# An antibody Fv modelled against a Rhizobium DUF982 protein

The starting design is an antibody Fv that sits on a mostly helical face of its target, a DUF982 domain-containing protein from Rhizobium. All structures and effects described here are computed predictions, with no laboratory measurement behind them.

Target sequence: MIIAVPSVVGSEDGSSVSGWLIVLVKRKQSVYTVTSAKDAVDLLFSDWPAHDGTPFIEAMEACEGVGKGTVTNEEAQFAFLAAAMDANVPFEFL

Starting design: VH: QVQLQESGPGLVKPSETLSLTCTVSGSSIDWDFWHWVRQPPGKGLEGLGVINLSGKAMYNSALMSRVTISKDNSKSQVSLKMSSLTAADTAVYYCARGDSRGIMDVWGQGTTVTVSS VL: DIQMTQSPSSLSASLGDRVTISCSASQGISSYLNWYQQKPDGTVKLLIYYASRLQSGVPSRFSGSGSGTDYTLTISSLQPEDIATYYCQQGYSYPVTFGGGTKLEIK

A model of the two together, with the target as the first chain:
């Protein structure tokens, strides 16, 4: 997670949804390509180190909020990456 | 305004497979977690499993060999299948809408399933 | 799976009484604890989520508290429509699990 810089290389053609930059997340021996808030909720739900703590809860709420129209993709990604940093889950932008 | 309606057979025979459908109106089902919960006569609520946004399911560990939950986003339907039925599977079956934290904020009215010869 | 123990299993109280129902988990659940009301006709409604948050449309006489493994649902002044069975449920770890229920009756 030492390389997480939100303003680094934008991937305009690599973005799967507006406002969400494609991010590679490493979990154990797997690499997940997280292209949307929905992908992020799936990863948080199925393969996250711990399901508690403020950053985790905020990430889940923010990413679910995209589906409800109450949170932007950019806001949800920031919350998701904060949860990854808190859990020591490595990531990098594509 | 979101409404959930369970449907399926009221009576099924032992050893057969139960198939139930939860039809959701007033909302798409893409962004929610969908639970199946049952209640045997005179007993408490027992969660059977949940299906997430991407179609992955997690099941009650005592029942996981017999239970399958699936969904069809285009039909706004969530399905439960349970194999190898016995009289112990007689219950009211509910579907419920939840979020990632297991909060179930909308419930169906439930459908009664009786397993008998 | 996390086991949820609910007490009492049944309770009889007078109108206007303060009623408390206890729920404990077999491990810490970080306030991922929800309460549901099941009316005699089988209808189930969410009352309290995340241990203490009141669901929209639920009367303010209902409240929840607790942390760690021990949680409580309180009805500050029992009303006739509160005849129901109440269930706690943890959302900390899948599969989610319910307490055994508390059947509330009015004397």
């Amino acid at each position: 997670m030492i390389i997480a810089v939100p303003s680094v290389v934008g991937s305009e053609d690599g973005s799967s949804v507006s406002g969400w930059l494609i991010v590679l997340v490493k979990r154990k021996q797997s690499v997940y390509t997280v292209t949307s808030a929905k992908d992020a909720v799936d990863l948080l739900f199925s393969d996250w180190p711990a399901h508690d703590g403020t950053p985790f809860i905020e990430a889940m709420e923010a990413c679910e909020g995209v589906g409800k129209g109450t949170v932007t993709n950019e806001e949800a990604q920031f919350a998701f990456l904060a949860a990854a940093m808190d859990a020591n889950v490595p990531f990098e932008f594509l | 305004q979101v409404q959930l309606q369970e449907s399926g057979p009221g009576l099924v025979k032992p050893s057969e497979t139960l198939s139930l459908t939860c039809t959701v109106s007033g909302s798409s089902i893409d962004w929610d977690f969908w639970h199946w919960v049952r209640q045997p006569p005179g007993k408490g609520l027992e969660g059977l499993g949940v299906i997430n946004l991407s179609g992955k399911a997690m099941y009650n560990s005592a029942l996981m060999s017999r239970v399958t939950i699936s969904k069809d986003n285009s039909k706004s339907q969530v399905s439960l299948k349970m194999s190898s039925l016995t009289a112990a599977d007689t219950a009211v079956y509910y579907c419920a809408r939840g979020d990632s934290r297991g909060i179930m904020d909308v419930w169906g009215q439930g459908t009664t399933v009786t397993v008998s010869s | 799976d996390i086991q949820m123990t609910q007490s009492p299993s049944s309770l009889s109280a007078s109108l206007g009484d303060r009623v408390t129902i206890s729920c404990s988990a077999s491990q810490g659940i970080s306030s991922y604890l929800n309460w549901y009301q099941q009316k005699p006709d089988g209808t189930v409604k969410l009352l309290i989520y995340y241990a203490s948050r009141l669901q929209s449309g639920v009367p303010s006489r209902f409240s929840g508290s607790g942390s760690g493994t021990d949680y409580t649902l309180t009805i500050s002044s029992l009303q006739p429509e509160d005849i129901a069975t109440y269930y706690c449920q943890q959302g900390y770890s899948y599969p989610v699990t319910f307490g055994g229920g508390t059947k509330l009756e009015i004397k």

Numbering runs sequentially along each chain rather than following an antibody scheme, and binder residues are marked heavy or light.

Heavy F33, V50, N52 and M58 and light Y94 gather around target F45, while heavy N52 and S54 hydrogen-bond to target D42. Heavy W31 rests against target K38, V66 and G67, and heavy D32 forms a salt bridge with target K68. CDR-H3 meets target M60, E61 and E64, and the light chain reaches target D52 and I57. Each mutant is compared with the parent, meaning the best design up to that point.

## The light-chain edge and CDR-H3

Light Y50G, in CDR-L2, is predicted to be tolerated. Neither the tyrosine nor the glycine keeps a steady contact with the target, which probably explains why a whole aromatic ring can go at no evident cost. A substitution is carried forward only when it brings a predicted gain, so the starting design remains the parent.

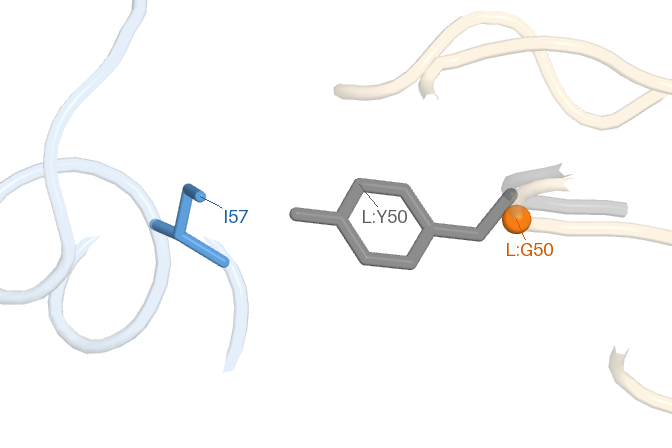
Light Y50G is shown with target I57, with the old side chain in gray, the new one in orange and the target residue in blue. Throughout, dashed lines are the polar contacts of just the one model drawn; only those that persist from model to model count as bonds in the text.

Light Y92D, in CDR-L3, leaves predicted binding about the same. The tyrosine lies against target D52 and hydrogen-bonds to it, whereas the aspartate gives up both interactions and brings a second negative charge close by. Such an exchange looks unfavorable, and the contacts do not explain why it is tolerated. The parent keeps its tyrosine.

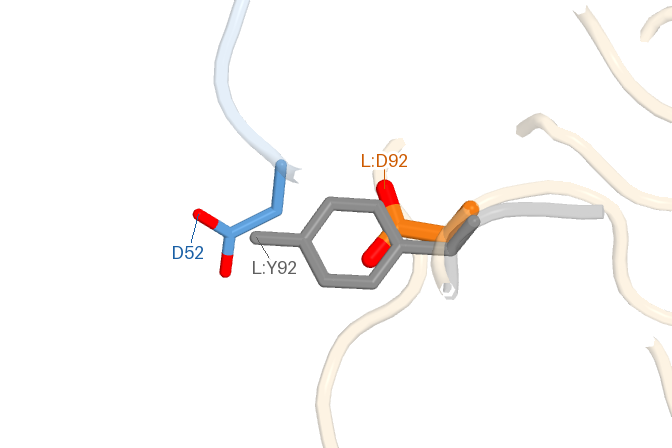
Light Y92D is shown with target D52, with the old binder laid onto the new pose.

In CDR-H3, heavy R101M is predicted to be neutral. The arginine lies along target E61 and forms a salt bridge with it. Methionine cannot pair charges, but its long, flexible side chain still touches target E61 and also reaches target I57. The salt bridge thus appears replaceable by nonpolar contact, though with no gain that would change the parent.

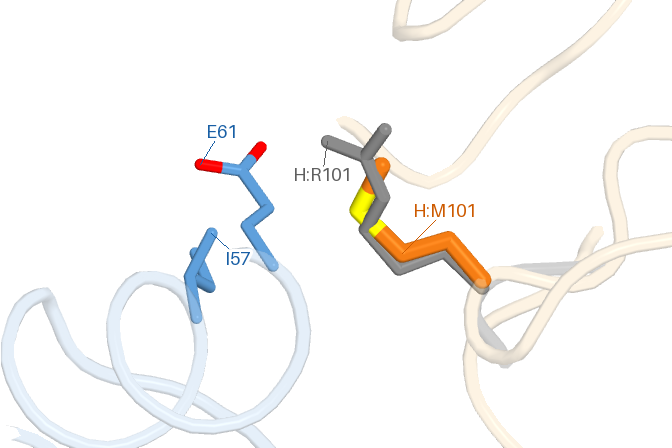
Heavy R101M is shown with target I57 and E61.

Heavy R101S, at the same position, is predicted to impair binding and is dropped. The mutant cannot be placed reliably on the target, so its contacts are unknown. Because methionine also removes the charge and is tolerated, the likelier cause is the loss of a side chain long enough to lie against the helix at target E61.

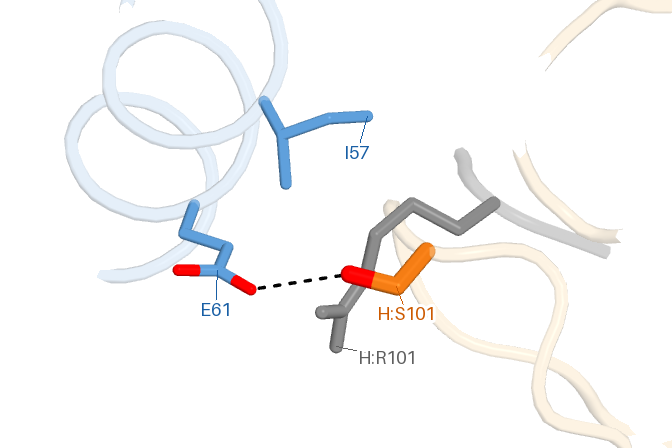
Heavy R101S is shown with target I57 and E61.

The neighboring substitution, heavy S100N, is predicted to be severely damaging. In the parent, this serine nestles against target M60 and holds target E64 through both backbone and side-chain hydrogen bonds. The mutant has no dependable modelled position. Asparagine can also form hydrogen bonds, so its extra bulk or different geometry may be what this site rejects. Serine stays.

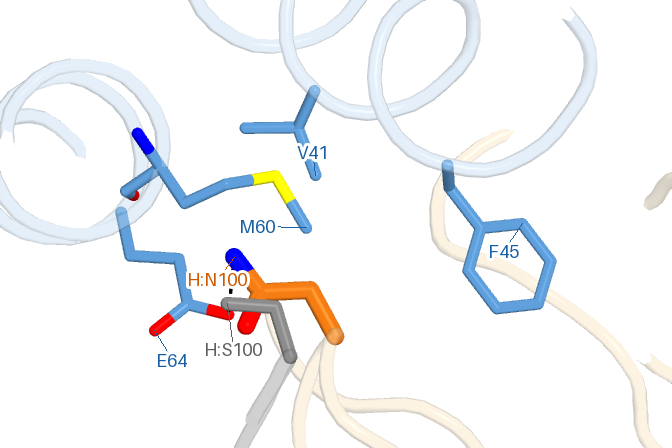
Heavy S100N is shown with target V41, F45, M60 and E64.

Back in CDR-L2, light Y50F makes no appreciable difference to predicted binding and is not adopted. It removes only the hydroxyl, and the phenylalanine, like the tyrosine, has no consistent partner on the target. Together with the glycine mutant, this suggests that the interface asks little of this side chain.

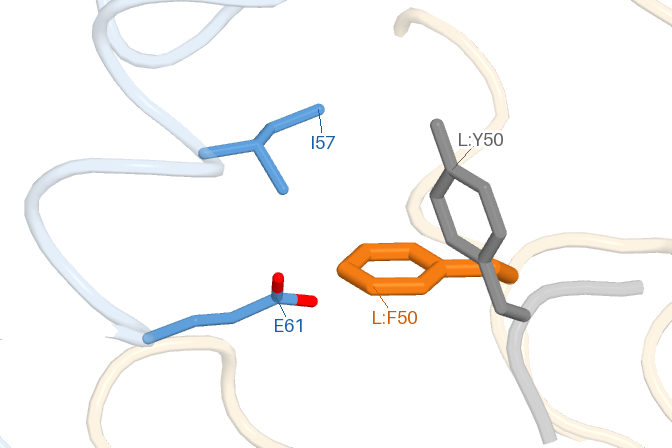
Light Y50F is shown with target I57 and E61.

## The acidic residues of CDR-H1

Heavy D32P is predicted to impair binding. The parent's aspartate pairs with target K68, a salt bridge that proline cannot make, and the mutant's placement is too uncertain to read contacts from. Proline also restricts the backbone and removes its amide hydrogen, so the cost could come from the lost charge, an altered loop shape or both. The aspartate is retained.

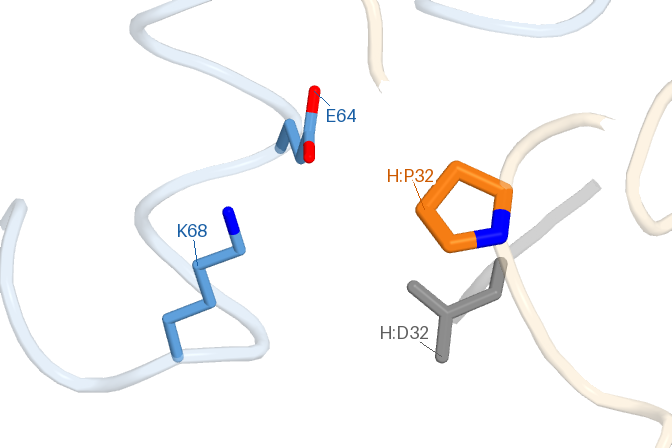
Heavy D32P is shown with target E64 and K68.

The charge reversal heavy D30K is predicted to be damaging and is set aside. The aspartate only grazes target K38 in the parent, and no trustworthy arrangement emerges for the mutant. A plausible reading is that the new lysine repels the target's lysine. Charges act over a distance, so even a marginal contact may matter when its sign is flipped.

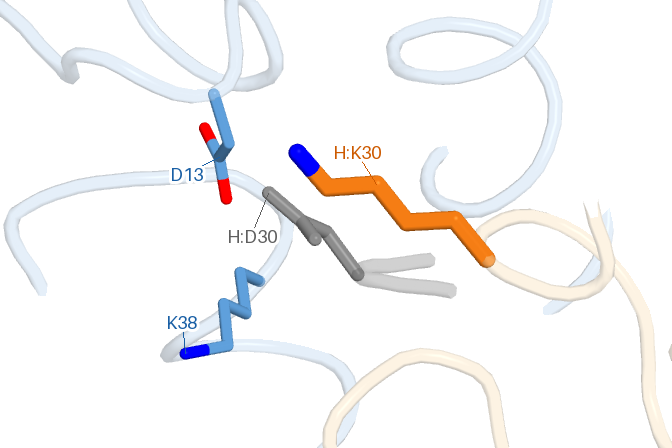
Heavy D30K is shown with target D13 and K38.

## Around target F45

Heavy K56I, in CDR-H2, is predicted to be tolerated without benefit. The lysine merely brushes target D42 and S46, while the branched, nonpolar isoleucine settles against both and against target F45. Added contact does not always translate into a predicted gain, and the lysine remains in the parent.

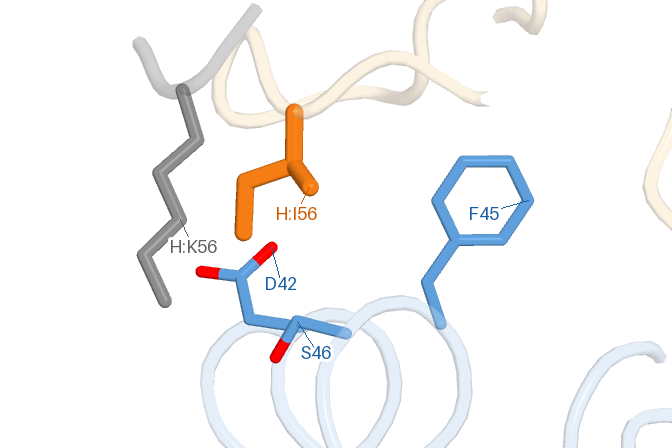
Heavy K56I is shown with target D42, F45 and S46.

Light V96F, in CDR-L3, is predicted to improve binding. The valine makes no lasting contact with the target, whereas the longer phenylalanine reaches target F45. The gain plausibly comes from filling space beside that aromatic ring, although the interface also shifts elsewhere. Heavy L53 and S54 acquire backbone hydrogen bonds to target D42, while heavy R101 loses its packing against target E61 and light Y94 draws back from target F45. This mutant becomes the parent.

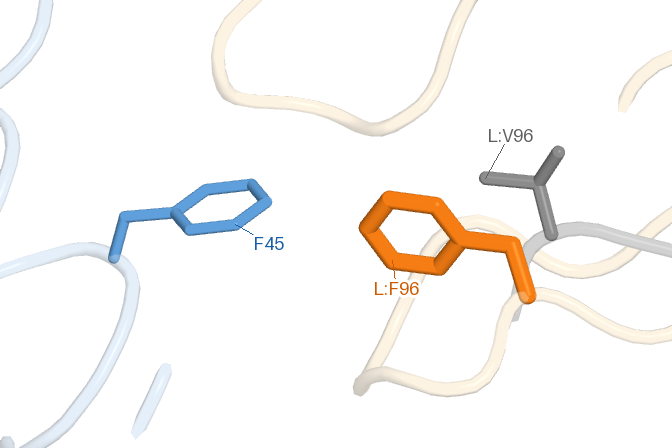
Light V96F is shown with target F45.

Heavy N52L, in CDR-H2, is predicted to be advantageous. In the current parent, the asparagine simply rests on target D42, without the hydrogen bond it made in the starting design. Leucine, similar in size but nonpolar, keeps that contact and adds one with target F45. It probably suits the aromatic neighbor better than an amide that no longer hydrogen-bonds to the target. The substitution joins light V96F in the parent.

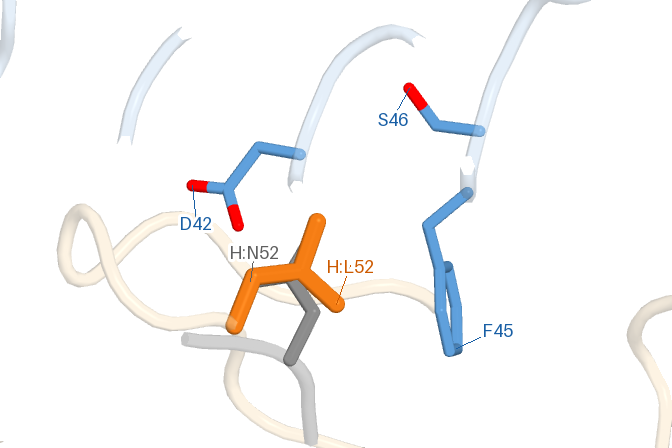
Heavy N52L is shown with target D42, F45 and S46.

With light Y94F, in CDR-L3, predicted binding is essentially unchanged. The tyrosine only skims target F45 in this parent, and phenylalanine sits more fully against it. The hydroxyl seems dispensable, but the closer contact brings no clear advantage, so tyrosine is kept.

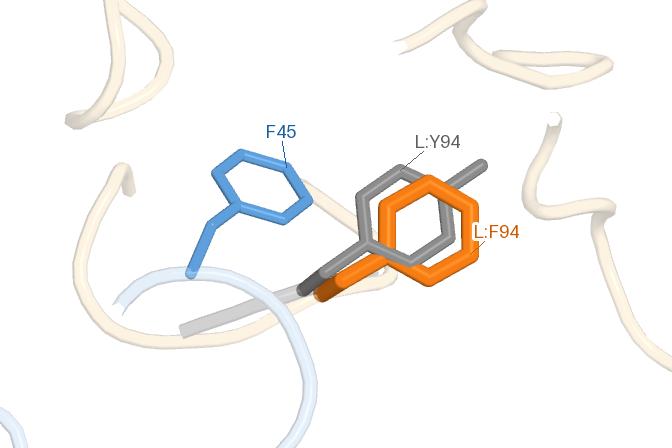
Light Y94F is shown with target F45.

Heavy F33L, in CDR-H1, is predicted to be tolerated. Phenylalanine spans target V41 and F45, while the smaller leucine keeps only the latter. Elsewhere, heavy K56 gains a hydrogen bond to target S46. An aliphatic side chain may be enough here, or the new bond may offset the lost contact. The parent is unchanged.

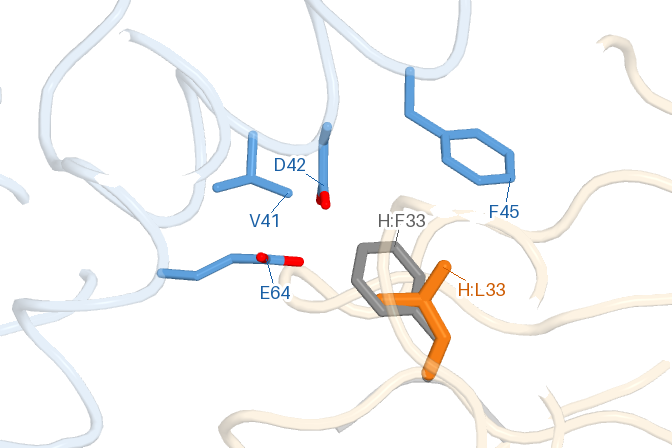
Heavy F33L is shown with target V41, D42, F45 and E64.

## CDR-H2 along target K38 to D42

Heavy L53Q is predicted to impair binding and is not carried forward. The leucine lies across target K38 and V41 and makes a backbone hydrogen bond to target D42. Glutamine retains only the contact with target K38.

The losses extend to neighboring residues. Heavy S54 gives up its backbone hydrogen bond to target D42, heavy W31 leaves target A37, and heavy D30 loses the salt bridge it makes with target K38 in this parent. Heavy D99 also approaches the like-charged target E64. A new hydrogen bond from heavy K56 to target S46 and contact between light Y32 and target I57 apparently do not compensate. The nonpolar leucine may help seat both CDR-H1 and CDR-H2 on this helix.

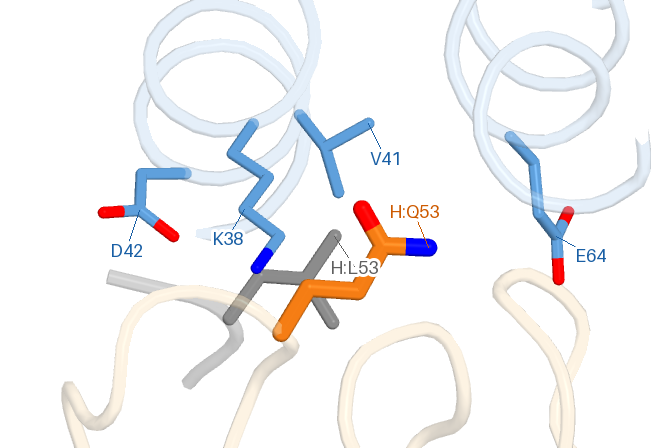
Heavy L53Q is shown with target K38, V41, D42 and E64.

Heavy S54T is predicted to improve binding and is adopted. The serine makes backbone and side-chain hydrogen bonds to target D42. Threonine preserves both and, with its extra methyl group, also fits against target K38, D39 and D42. Heavy K56 gains a hydrogen bond to target S46, but that bond also appears in the neutral heavy F33L and damaging heavy L53Q mutants. The likelier source of the gain is therefore added packing around intact hydrogen bonds.

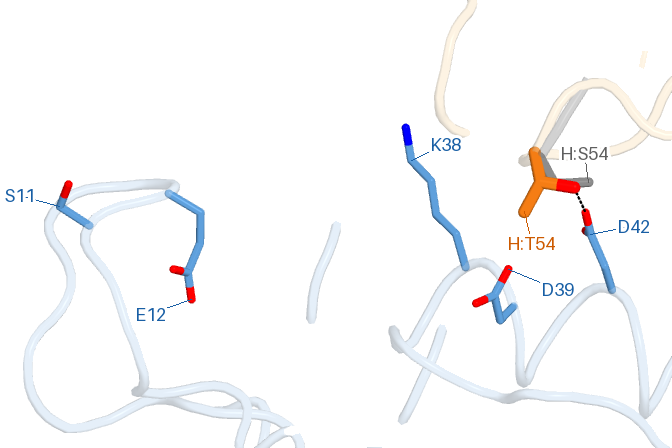
Heavy S54T is shown with target S11, E12, K38, D39 and D42.

## The interface as a whole

The best design combines light V96F, heavy N52L and heavy S54T. It is predicted to bind far better than the starting design, and its interface is modelled with confidence.

Final design: VH: QVQLQESGPGLVKPSETLSLTCTVSGSSIDWDFWHWVRQPPGKGLEGLGVILLTGKAMYNSALMSRVTISKDNSKSQVSLKMSSLTAADTAVYYCARGDSRGIMDVWGQGTTVTVSS VL: DIQMTQSPSSLSASLGDRVTISCSASQGISSYLNWYQQKPDGTVKLLIYYASRLQSGVPSRFSGSGSGTDYTLTISSLQPEDIATYYCQQGYSYPFTFGGGTKLEIK

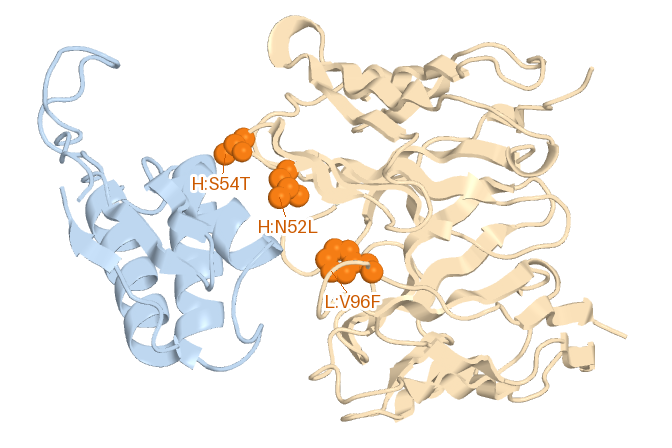
The whole final complex is shown with the target in pale blue, the binder in pale orange and the side chains that differ from the start as orange spheres.

The predictions favor a nonpolar enclosure for target F45. Phenylalanine at light 96 and leucine at heavy 52 contribute to it, alongside heavy F33, V50 and M58 and light Y94. Heavy 33 also accepts leucine and light 94 accepts phenylalanine, while extra nonpolar contact from heavy 56 offers no evident advantage.

Along the same helix, they favor leucine at heavy 53, against target K38 and V41, and threonine at heavy 54, which combines packing with hydrogen bonds to target D42. Nearby, heavy D30 pairs with target K38, and heavy W31 covers target A37, K38, V66 and G67. In CDR-H3, the small serine at heavy 100 is preferred beside target M60 and E64. Light S30 and Y92 hydrogen-bond to target D52, although light 92, like light 50, tolerates substitution in the starting design.

The predictions argue most strongly against asparagine at heavy 100, and also against lysine at heavy 30 and polar glutamine at heavy 53. In the starting design they likewise disfavor proline at heavy 32 and a short serine at heavy 101, though neither position is among the final design's main contacts. Overall, they reward closer nonpolar packing around target F45 and along its helix, with the hydrogen bonds to target D42 and E64 kept in place.